Student: What is the starting design, and how does it sit on its target?

Tutor: It is an antibody Fv against the ribonuclease VapC. All structures and binding outcomes here are computed, not measured.

The target is: MILVDTSVWIDHLRIEDRTLAGLLNSGVVICHPFIIGEIALGSLRNRRRVIDALQGLASLPSVDDATVLSFIEQLGLGGRGIGYVDAHLMTAAAKTAGTTIWTRDRRLRNVAHELSLATPDNLLT

The starting Fv is: VH: QVQLVQSGAEVKKPGASVKVSCETSGYTFTDYAISWVRQAPGHGLEWMGWIIPLFGFTNYAQKLQGRVTMTTDTSTSTAYMELRSLRSDDTAVYYCARIFIGRSQFEYWGQGTLVTVSS VL: DIQMTQSPSSVSASVGDRVTITCRASQGISNLLAWFQHKPGKAPKLLIYAASKLASGVPSRFSGSGSGTDFTLTISSLQPEDFATYYCQQYGSARFTFGQGTRLEIK

In silico complex, binder last:
């Protein structure tokens, strides 16, 4: 399963991303409540349809803050320029076998790659 | 006070599997990761992988993908490394070590477990 | 995976000599490099982490330097107990790699 980060969703909502559309059709995309929350804070056309569509996807469970803080400490993520929502997404992906993260945020992508959580490029063709 | 005690030496035939245990004490098991490192006779140290007990999150050396499984039992504070489809070049001393992955601080090691693979 | 290349493969030296071992990474790893000493029949021993920081209980004759791709371990005055094989190890990636090792033999 591929957890598609907010950065990729925002780009897709502006101009259709053919790779993401293909992944959605293949049923391999998984979402997270915090991604929906971040998208909901943006300026959306057809807001109700967008949120309903995202809520219709399979979703990773939220991970409690204590577990996320332990993940940050164990993997040395402090000072890497990633946000707390990013840490939540990485922790959720790491706890869920077969889940990788696709992002266009350079800092999150670098950390995800270092942790072997980044979606392989051959799946993003 | 921190101790990692490994299971005893094993002799295996090619094609078999081996499971080495690493029982920890003197610290909170779920606060740290466990890494496995081996050394074949006449060869250097080879990193095999690590596991974070709190998450069950693992990462393995590319060479060993598909043949190795690392697990833990938090009720006994014990880590396990299983290597399948054994070959003669898997003959080595296998070590566990307590680490923080982002700091790579291999300060506490098990005593080593010799695994011999012979026909 | 990040390849680690040590030089030399072996060195023969006398007690009191200054010994330098180098390690080169195939890509930048910042200061995320450790050095280990390994003697036959014993577990490896951490000497240096973060390229230059001494681990607990390590004699001050050991020092490390470097950043990026090129790193050095120095023993300023070789002692008889320093006969061992030395390894660098990168942790700039979650998939760690060791150098091939440098065997230090005392004449």
């Amino acid at each position: 399963m591929i957890l598609v980060d907010t950065s990729v969703w925002i780009d897709h909502l502006r101009i259709e991303d053919r790779t993401l559309a293909g992944l959605l059709n293949s049923g391999v995309v998984i979402c997270h409540p915090f991604i929906i929350g971040e998208i909901a804070l943006g300026s959306l056309r057809n807001r109700r349809r967008v949120i309903d569509a995202l809520q219709g996807l399979a979703s990773l469970p939220s991970v409690d803050d204590a577990t996320v803080l332990s993940f940050i400490e164990q993997l040395g993520l402090g000072g890497r320029g990633i946000g707390y929502v990013d840490a939540h997404l990485m922790t959720a992906a790491a706890k869920t076998a077969g889940t990788t993260i696709w992002t266009r945020d350079r800092r999150l992508r670098n950390v995800a790659h270092e942790l072997s959580l980044a979606t392989p490029d051959n799946l993003l063709t | 006070q921190v101790q990692l005690v490994q299971s005893g030496a094993e002799v295996k035939k090619p094609g078999a599997s081996v499971k080495v245990s690493c029982e920890t004490s003197g610290y909170t098991f779920t606060d740290y990761a466990i890494s496995w490192v081996r050394q074949a006779p006449g060869h250097g140290l080879e990193w095999m992988g690590w596991i974070i007990p709190l998450f069950g999150f693992t990462n393995y050396a590319q060479k060993l993908q598909g043949r190795v499984t690392m697990t833990t039992d938090t009720s006994t504070s014990t880590a396990y490394m299983e290597l399948r489809s054994l070959r003669s070049d898997d003959t080595a001393v296998y070590y566990c070590a307590r680490i923080f992955i982002g700091r790579s601080q291999f300060e506490y090691w098990g005593q080593g477990t010799l695994v011999t693979v012979s026909s | 995976d990040i390849q680690m290349t040590q030089s030399p493969s072996s060195v023969s030296a006398s007690v009191g000599d200054r010994v330098t071992i180098t390690c080169r990474a195939s890509q930048g790893i910042s200061n995320l490099l450790a050095w280990f000493q390994h003697k036959p029949g014993k577990a490896p021993k951490l000497l240096i982490y973060a390229a230059s920081k001494l681990a607990s209980g390590v004699p001050s004759r050991f020092s490390g330097s470097g950043s990026g791709t090129d790193f050095t371990l120095t023993i300023s005055s070789l002692q008889p107990e320093d006969f061992a094989t030395y390894y660098c190890q990168q942790y700039g990636s979650a998939r760690f790699t060791f150098g091939q090792g440098t065997r230090l033999e005392i004449k």

Numbering is sequential along each chain. HC and LC mark the antibody's heavy and light chains; unmarked residues belong to the target.

In CDR-H2, HC Ile52 lies against Gln74 and Leu75, HC Phe55 against Thr67, Ser70, Phe71 and Lys95, and HC Phe57 against Phe71, Ala94 and Leu117. HC Asn59 hydrogen-bonds to Ser116 and the Leu115 backbone. In CDR-H3, HC Phe100 rests on Gln74, HC Ile101 touches Leu75 and hydrogen-bonds through its backbone to Gln74, and HC Arg103 forms a salt bridge with Glu73. LC Ala94 meets Leu115.

Student: Taking the best design so far as the parent, how does HC I52P+F55I+F57Y with LC G92A rank?

Tutor: Below the parent in predicted binding, with no reliable pose. Three residues covering the hydrophobic patch around Phe71 and Leu75 change together, so lost packing is plausible, but no single substitution can be blamed.

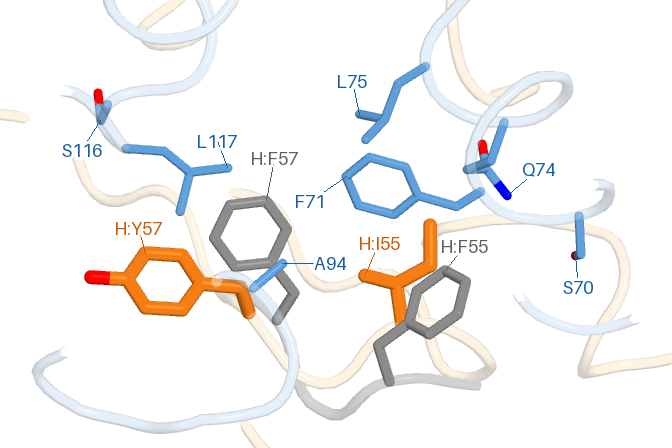
HC F55I+F57Y overlaid on the parent's pose near Phe71 and Leu117, with old side chains gray, new ones orange and target residues blue. Each close-up shows one of several predicted models, with close polar atoms joined by dashes; some don't hold up in repeat predictions, and the text doesn't count them.

Student: If the parent acquires LC A94Q, which way does binding move?

Tutor: Downward, the prediction says, and the placement becomes uncertain. Alanine's methyl sits against Leu115, where a longer, polar side chain probably fits poorly.

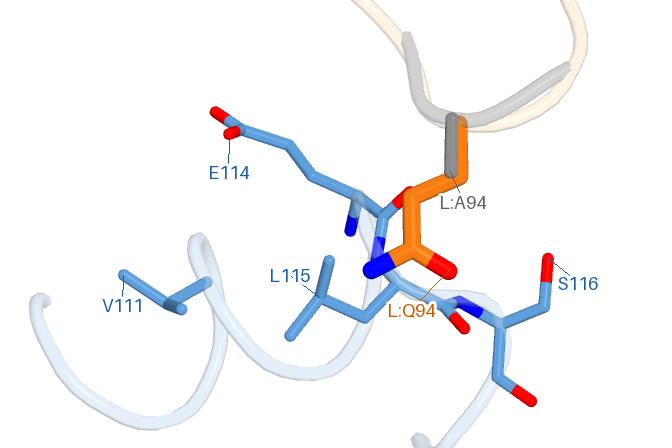
LC A94Q overlaid on the parent's pose near Glu114 and Leu115.

Student: Does HC Y32W+L54D+F57D+F100L bind more tightly?

Tutor: No, predicted binding is weaker, without a dependable pose. Putting a carboxylate where HC Phe57 covers nonpolar side chains could be costly, though the ring on Gln74 goes too and two peripheral residues change.

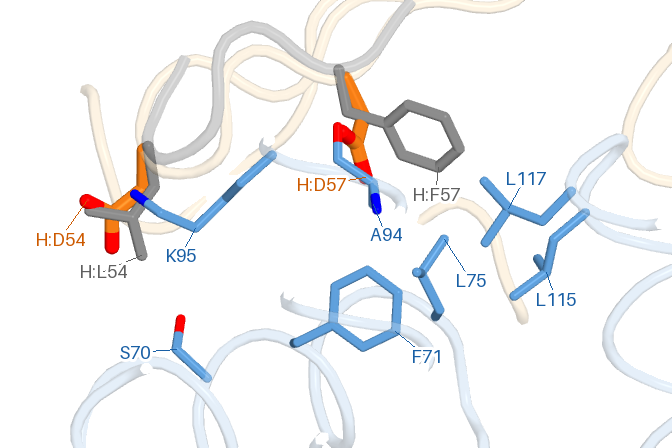
HC F57D+L54D overlaid on the parent's pose near Ser70, Phe71 and Leu117.

Student: Does HC Y32H+F100S+G102E+R103T cost anything?

Tutor: Yes, binding is expected to drop, and no pose is convincing. The variant removes the ring on Gln74 and the arginine paired with Glu73, while adding negative charge nearby. Any of these could matter.

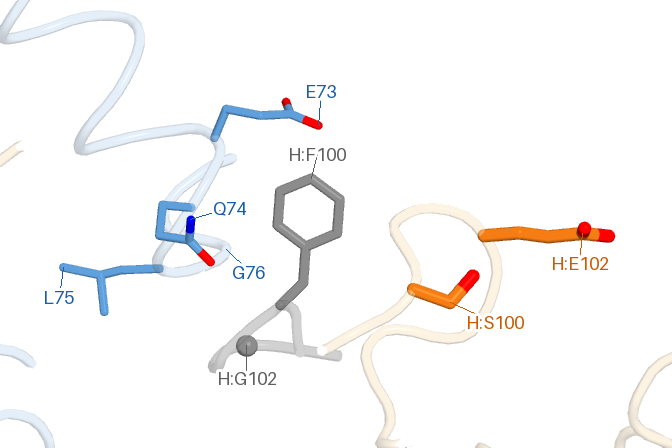
HC G102E+F100S overlaid on the parent's pose near Glu73 and Gln74.

Student: Where does HC I101V rank?

Tutor: About level in predicted binding, so the parent stays. Valine loses one hydrogen bond to Gln74 but keeps the backbone-to-backbone one and the Leu75 packing. Isoleucine's extra carbon seems dispensable.

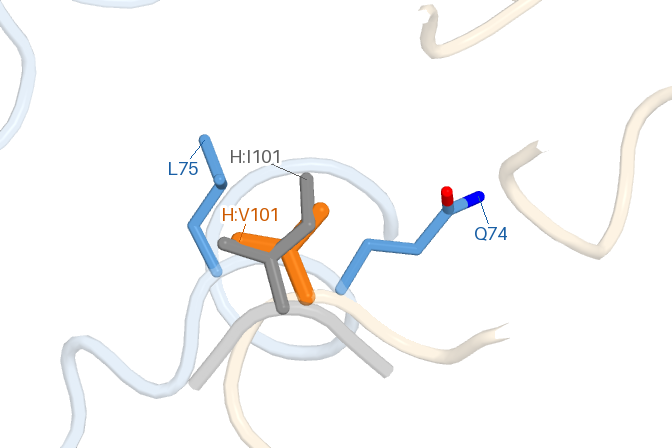
HC I101V beside Gln74 and Leu75.

Student: Which way would HC F100G+I101F move binding?

Tutor: Most likely down, with the modelled pose in doubt. Glycine strips the packing from Gln74 and may loosen the loop, while phenylalanine may crowd Leu75.

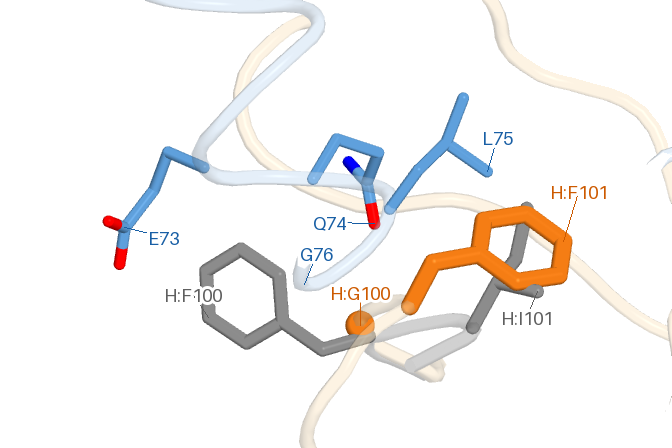
HC I101F+F100G overlaid on the parent's pose near Gln74 and Leu75.

Student: Is binding tighter with HC D31S+Y32H and LC S93Y+R95K?

Tutor: Yes, it is predicted to be tighter, and this becomes the parent. LC Tyr93 lies against Glu114, which serine only grazed. The other three positions remain marginal, and HC Phe57 loses contact with Phe71. The tyrosine's broad surface is the likeliest contributor, but this variant doesn't isolate it.

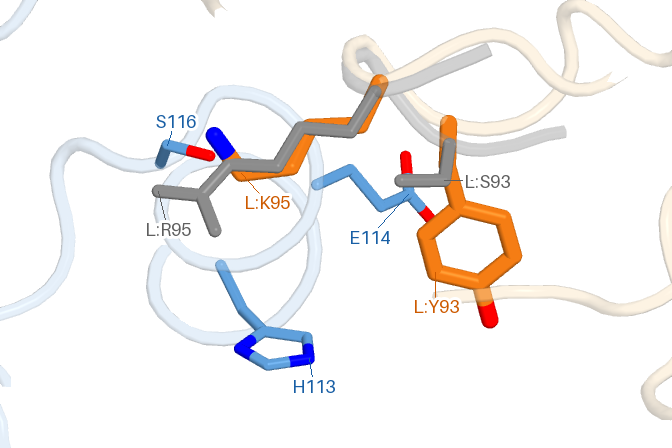
LC S93Y+R95K beside Glu114 and Ser116.

Student: Is there a price for HC F55Y with LC Y93F?

Tutor: Yes, computed binding falls and the pose is unreliable. One ring gains a hydroxyl near Phe71, and the other loses one near Glu114. The first site may be too nonpolar for it, or the second may need it.

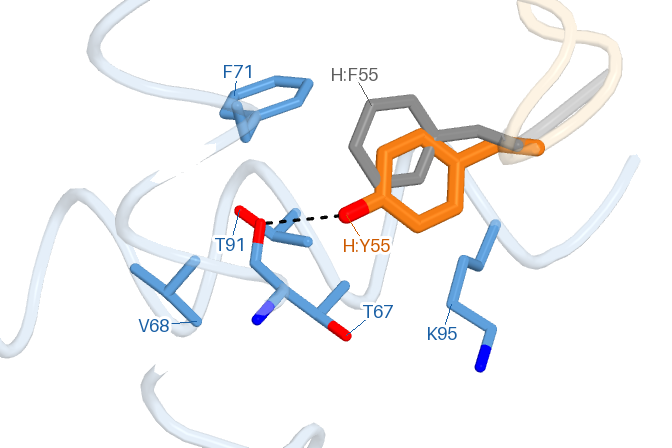
HC F55Y among Thr67, Phe71, Thr91 and Lys95.

Student: How does HC F57I with LC A94E compare?

Tutor: It ranks far below the parent in predicted binding, with no trustworthy pose. Isoleucine may cover the target's Ala94 and Leu117 less well than a ring. Glutamate, like glutamine earlier, puts polar bulk by Leu115, and might also repel Glu114.

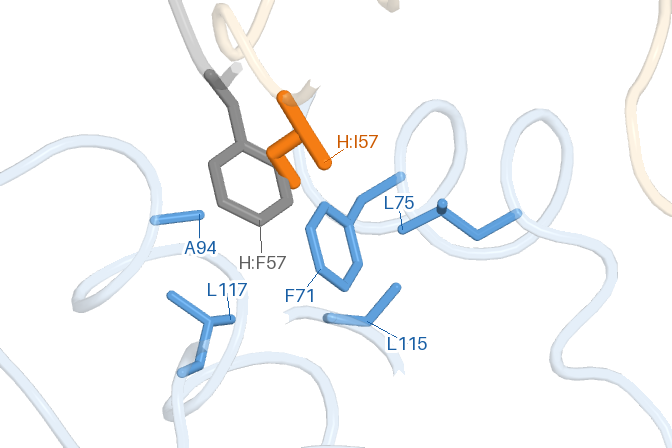
HC F57I near the target's Phe71, Ala94 and Leu117.

Student: Suppose the parent takes HC F55V+F57W+N59Y+G102Q. Where does binding go?

Tutor: Sharply down in the prediction, leaving the placement unresolved. Both phenylalanines change size, and the asparagine that bonds to Leu115 and Ser116 disappears. HC Gly102, whose backbone bonds to Gln74 in this parent, gains a side chain that may not fit. Their effects can't be separated.

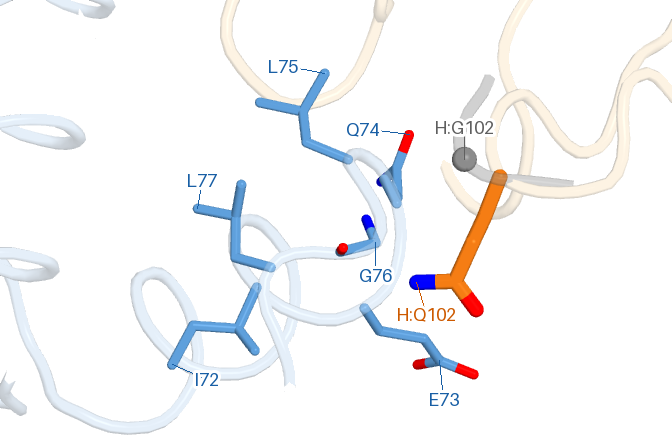
HC G102Q overlaid on the parent's pose near Gln74, Leu75 and Gly76.

Student: Does HC L54E tighten binding?

Tutor: Yes, modelled binding improves, making this the new parent. Leucine only brushed Ser70 and Gln74, whereas glutamate hydrogen-bonds to both, and HC Phe55 picks up contact with Ser70. This polar edge apparently suits an acceptor long enough to reach both partners.

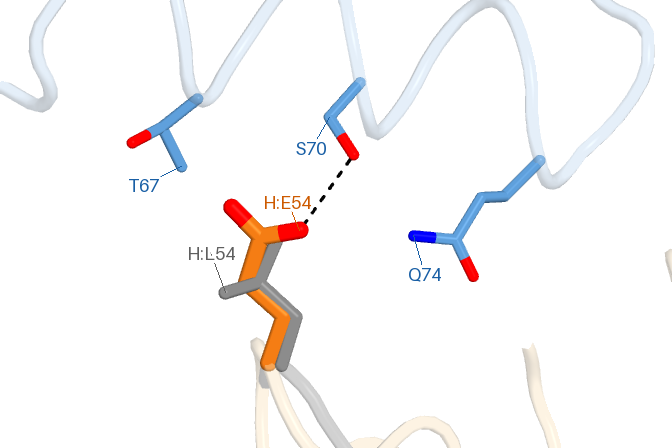
HC L54E beside Ser70 and Gln74.

Student: Do we lose anything with HC I101V+S104L?

Tutor: No, the predicted gain is large, and both substitutions carry forward. The contacts don't explain it: valine only skims Leu75, where isoleucine packed, and position 104 has no steady target contact before or after. Valine alone was neutral in an earlier parent, so the leucine or the pairing may help shape the loop.

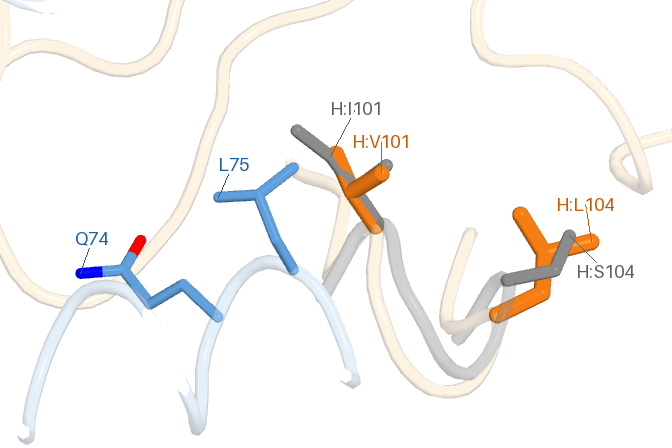
HC I101V+S104L with Gln74 and Leu75.

Student: How should HC S31D+H32Y with LC Y93S+K95R be ranked?

Tutor: Far below the parent in predicted binding. These restore four starting residues. LC Arg95 gains a hydrogen bond to Ser116 and HC Phe57 reaches Leu75, while the two HC substitutions still just graze Gln74. The packing on Glu114 fades, though, which probably outweighs the additions.

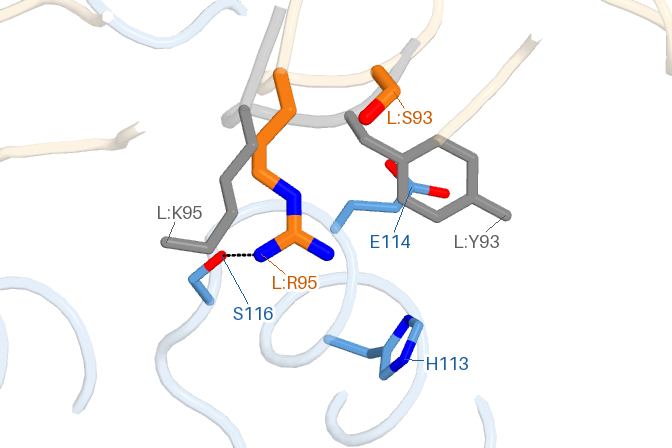
LC Y93S+K95R beside Glu114 and Ser116.

Student: In which direction would HC S31D+H32K+F55L+R103Y push binding?

Tutor: Steeply downward, by the prediction, with no credible pose. Losing the ring on Phe71 and the salt bridge to Glu73 seems more important than the two peripheral changes, but all four come together.

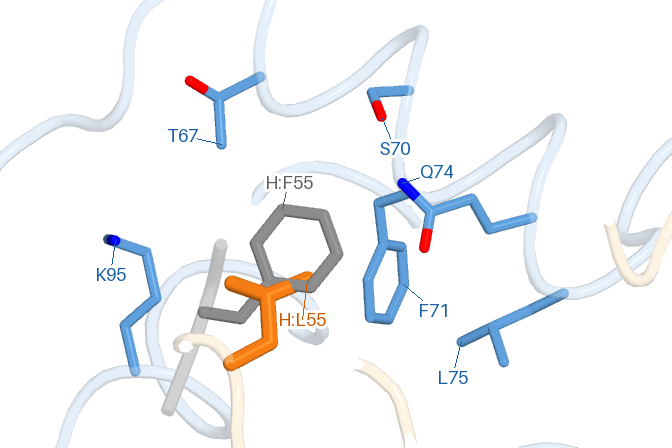
HC F55L among Thr67, Ser70, Phe71 and Lys95.

Student: Does LC Y93T bind more tightly?

Tutor: No, it is predicted to bind far more weakly. Threonine makes no steady target contact where tyrosine rested on Glu114. Like serine, it has a hydroxyl but little reach, so this lone substitution suggests that the large ring matters.

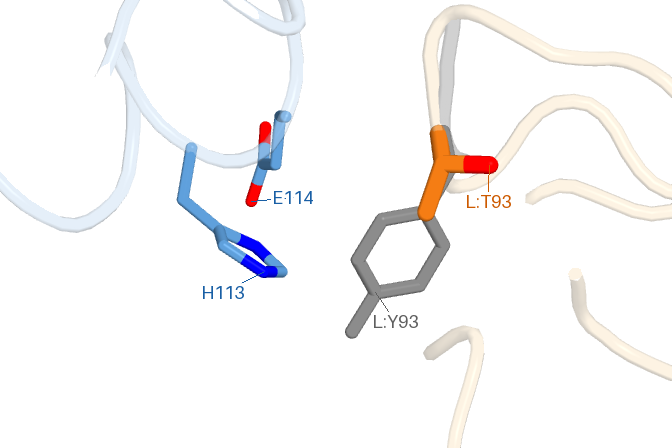
LC Y93T near His113 and Glu114.

Student: Which design is best overall?

Tutor: The one carrying HC D31S+Y32H+L54E+I101V+S104L and LC S93Y+R95K. It has a confidently modelled interface and far better predicted binding than the start.

Its sequence is: VH: QVQLVQSGAEVKKPGASVKVSCETSGYTFTSHAISWVRQAPGHGLEWMGWIIPEFGFTNYAQKLQGRVTMTTDTSTSTAYMELRSLRSDDTAVYYCARIFVGRLQFEYWGQGTLVTVSS VL: DIQMTQSPSSVSASVGDRVTITCRASQGISNLLAWFQHKPGKAPKLLIYAASKLASGVPSRFSGSGSGTDFTLTISSLQPEDFATYYCQQYGYAKFTFGQGTRLEIK

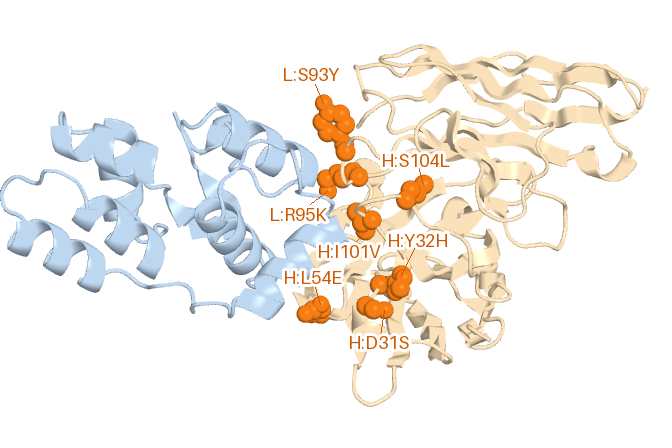
The final complex, with the target pale blue, the binder pale orange and side chains that differ from the start as orange spheres.

Student: What does this target want from a binder?

Tutor: The predictions favor a hydrophobic core with polar contacts around it. HC Ile52, Phe55 and Phe57 cover Leu75, Phe71 and Leu117, and HC Phe100 rests on Glu73 and Gln74. Around them, HC Glu54 bonds to Ser70 and Gln74, HC Asn59 to Leu115 and Ser116, the HC Gly102 backbone to Gln74, and HC Arg103 pairs with Glu73. LC Tyr93 supplies a ring against Glu114, and LC Ala94 a small side chain by Leu115. HC Val101 and Leu104 are favored together, for reasons that remain unclear.

The single substitutions argue for glutamate at HC 54, and against a short side chain at LC 93 or a long polar one at LC 94. Replacing the three phenylalanines or the salt-bridging arginine also looks unfavorable, though that evidence comes only from combined substitutions.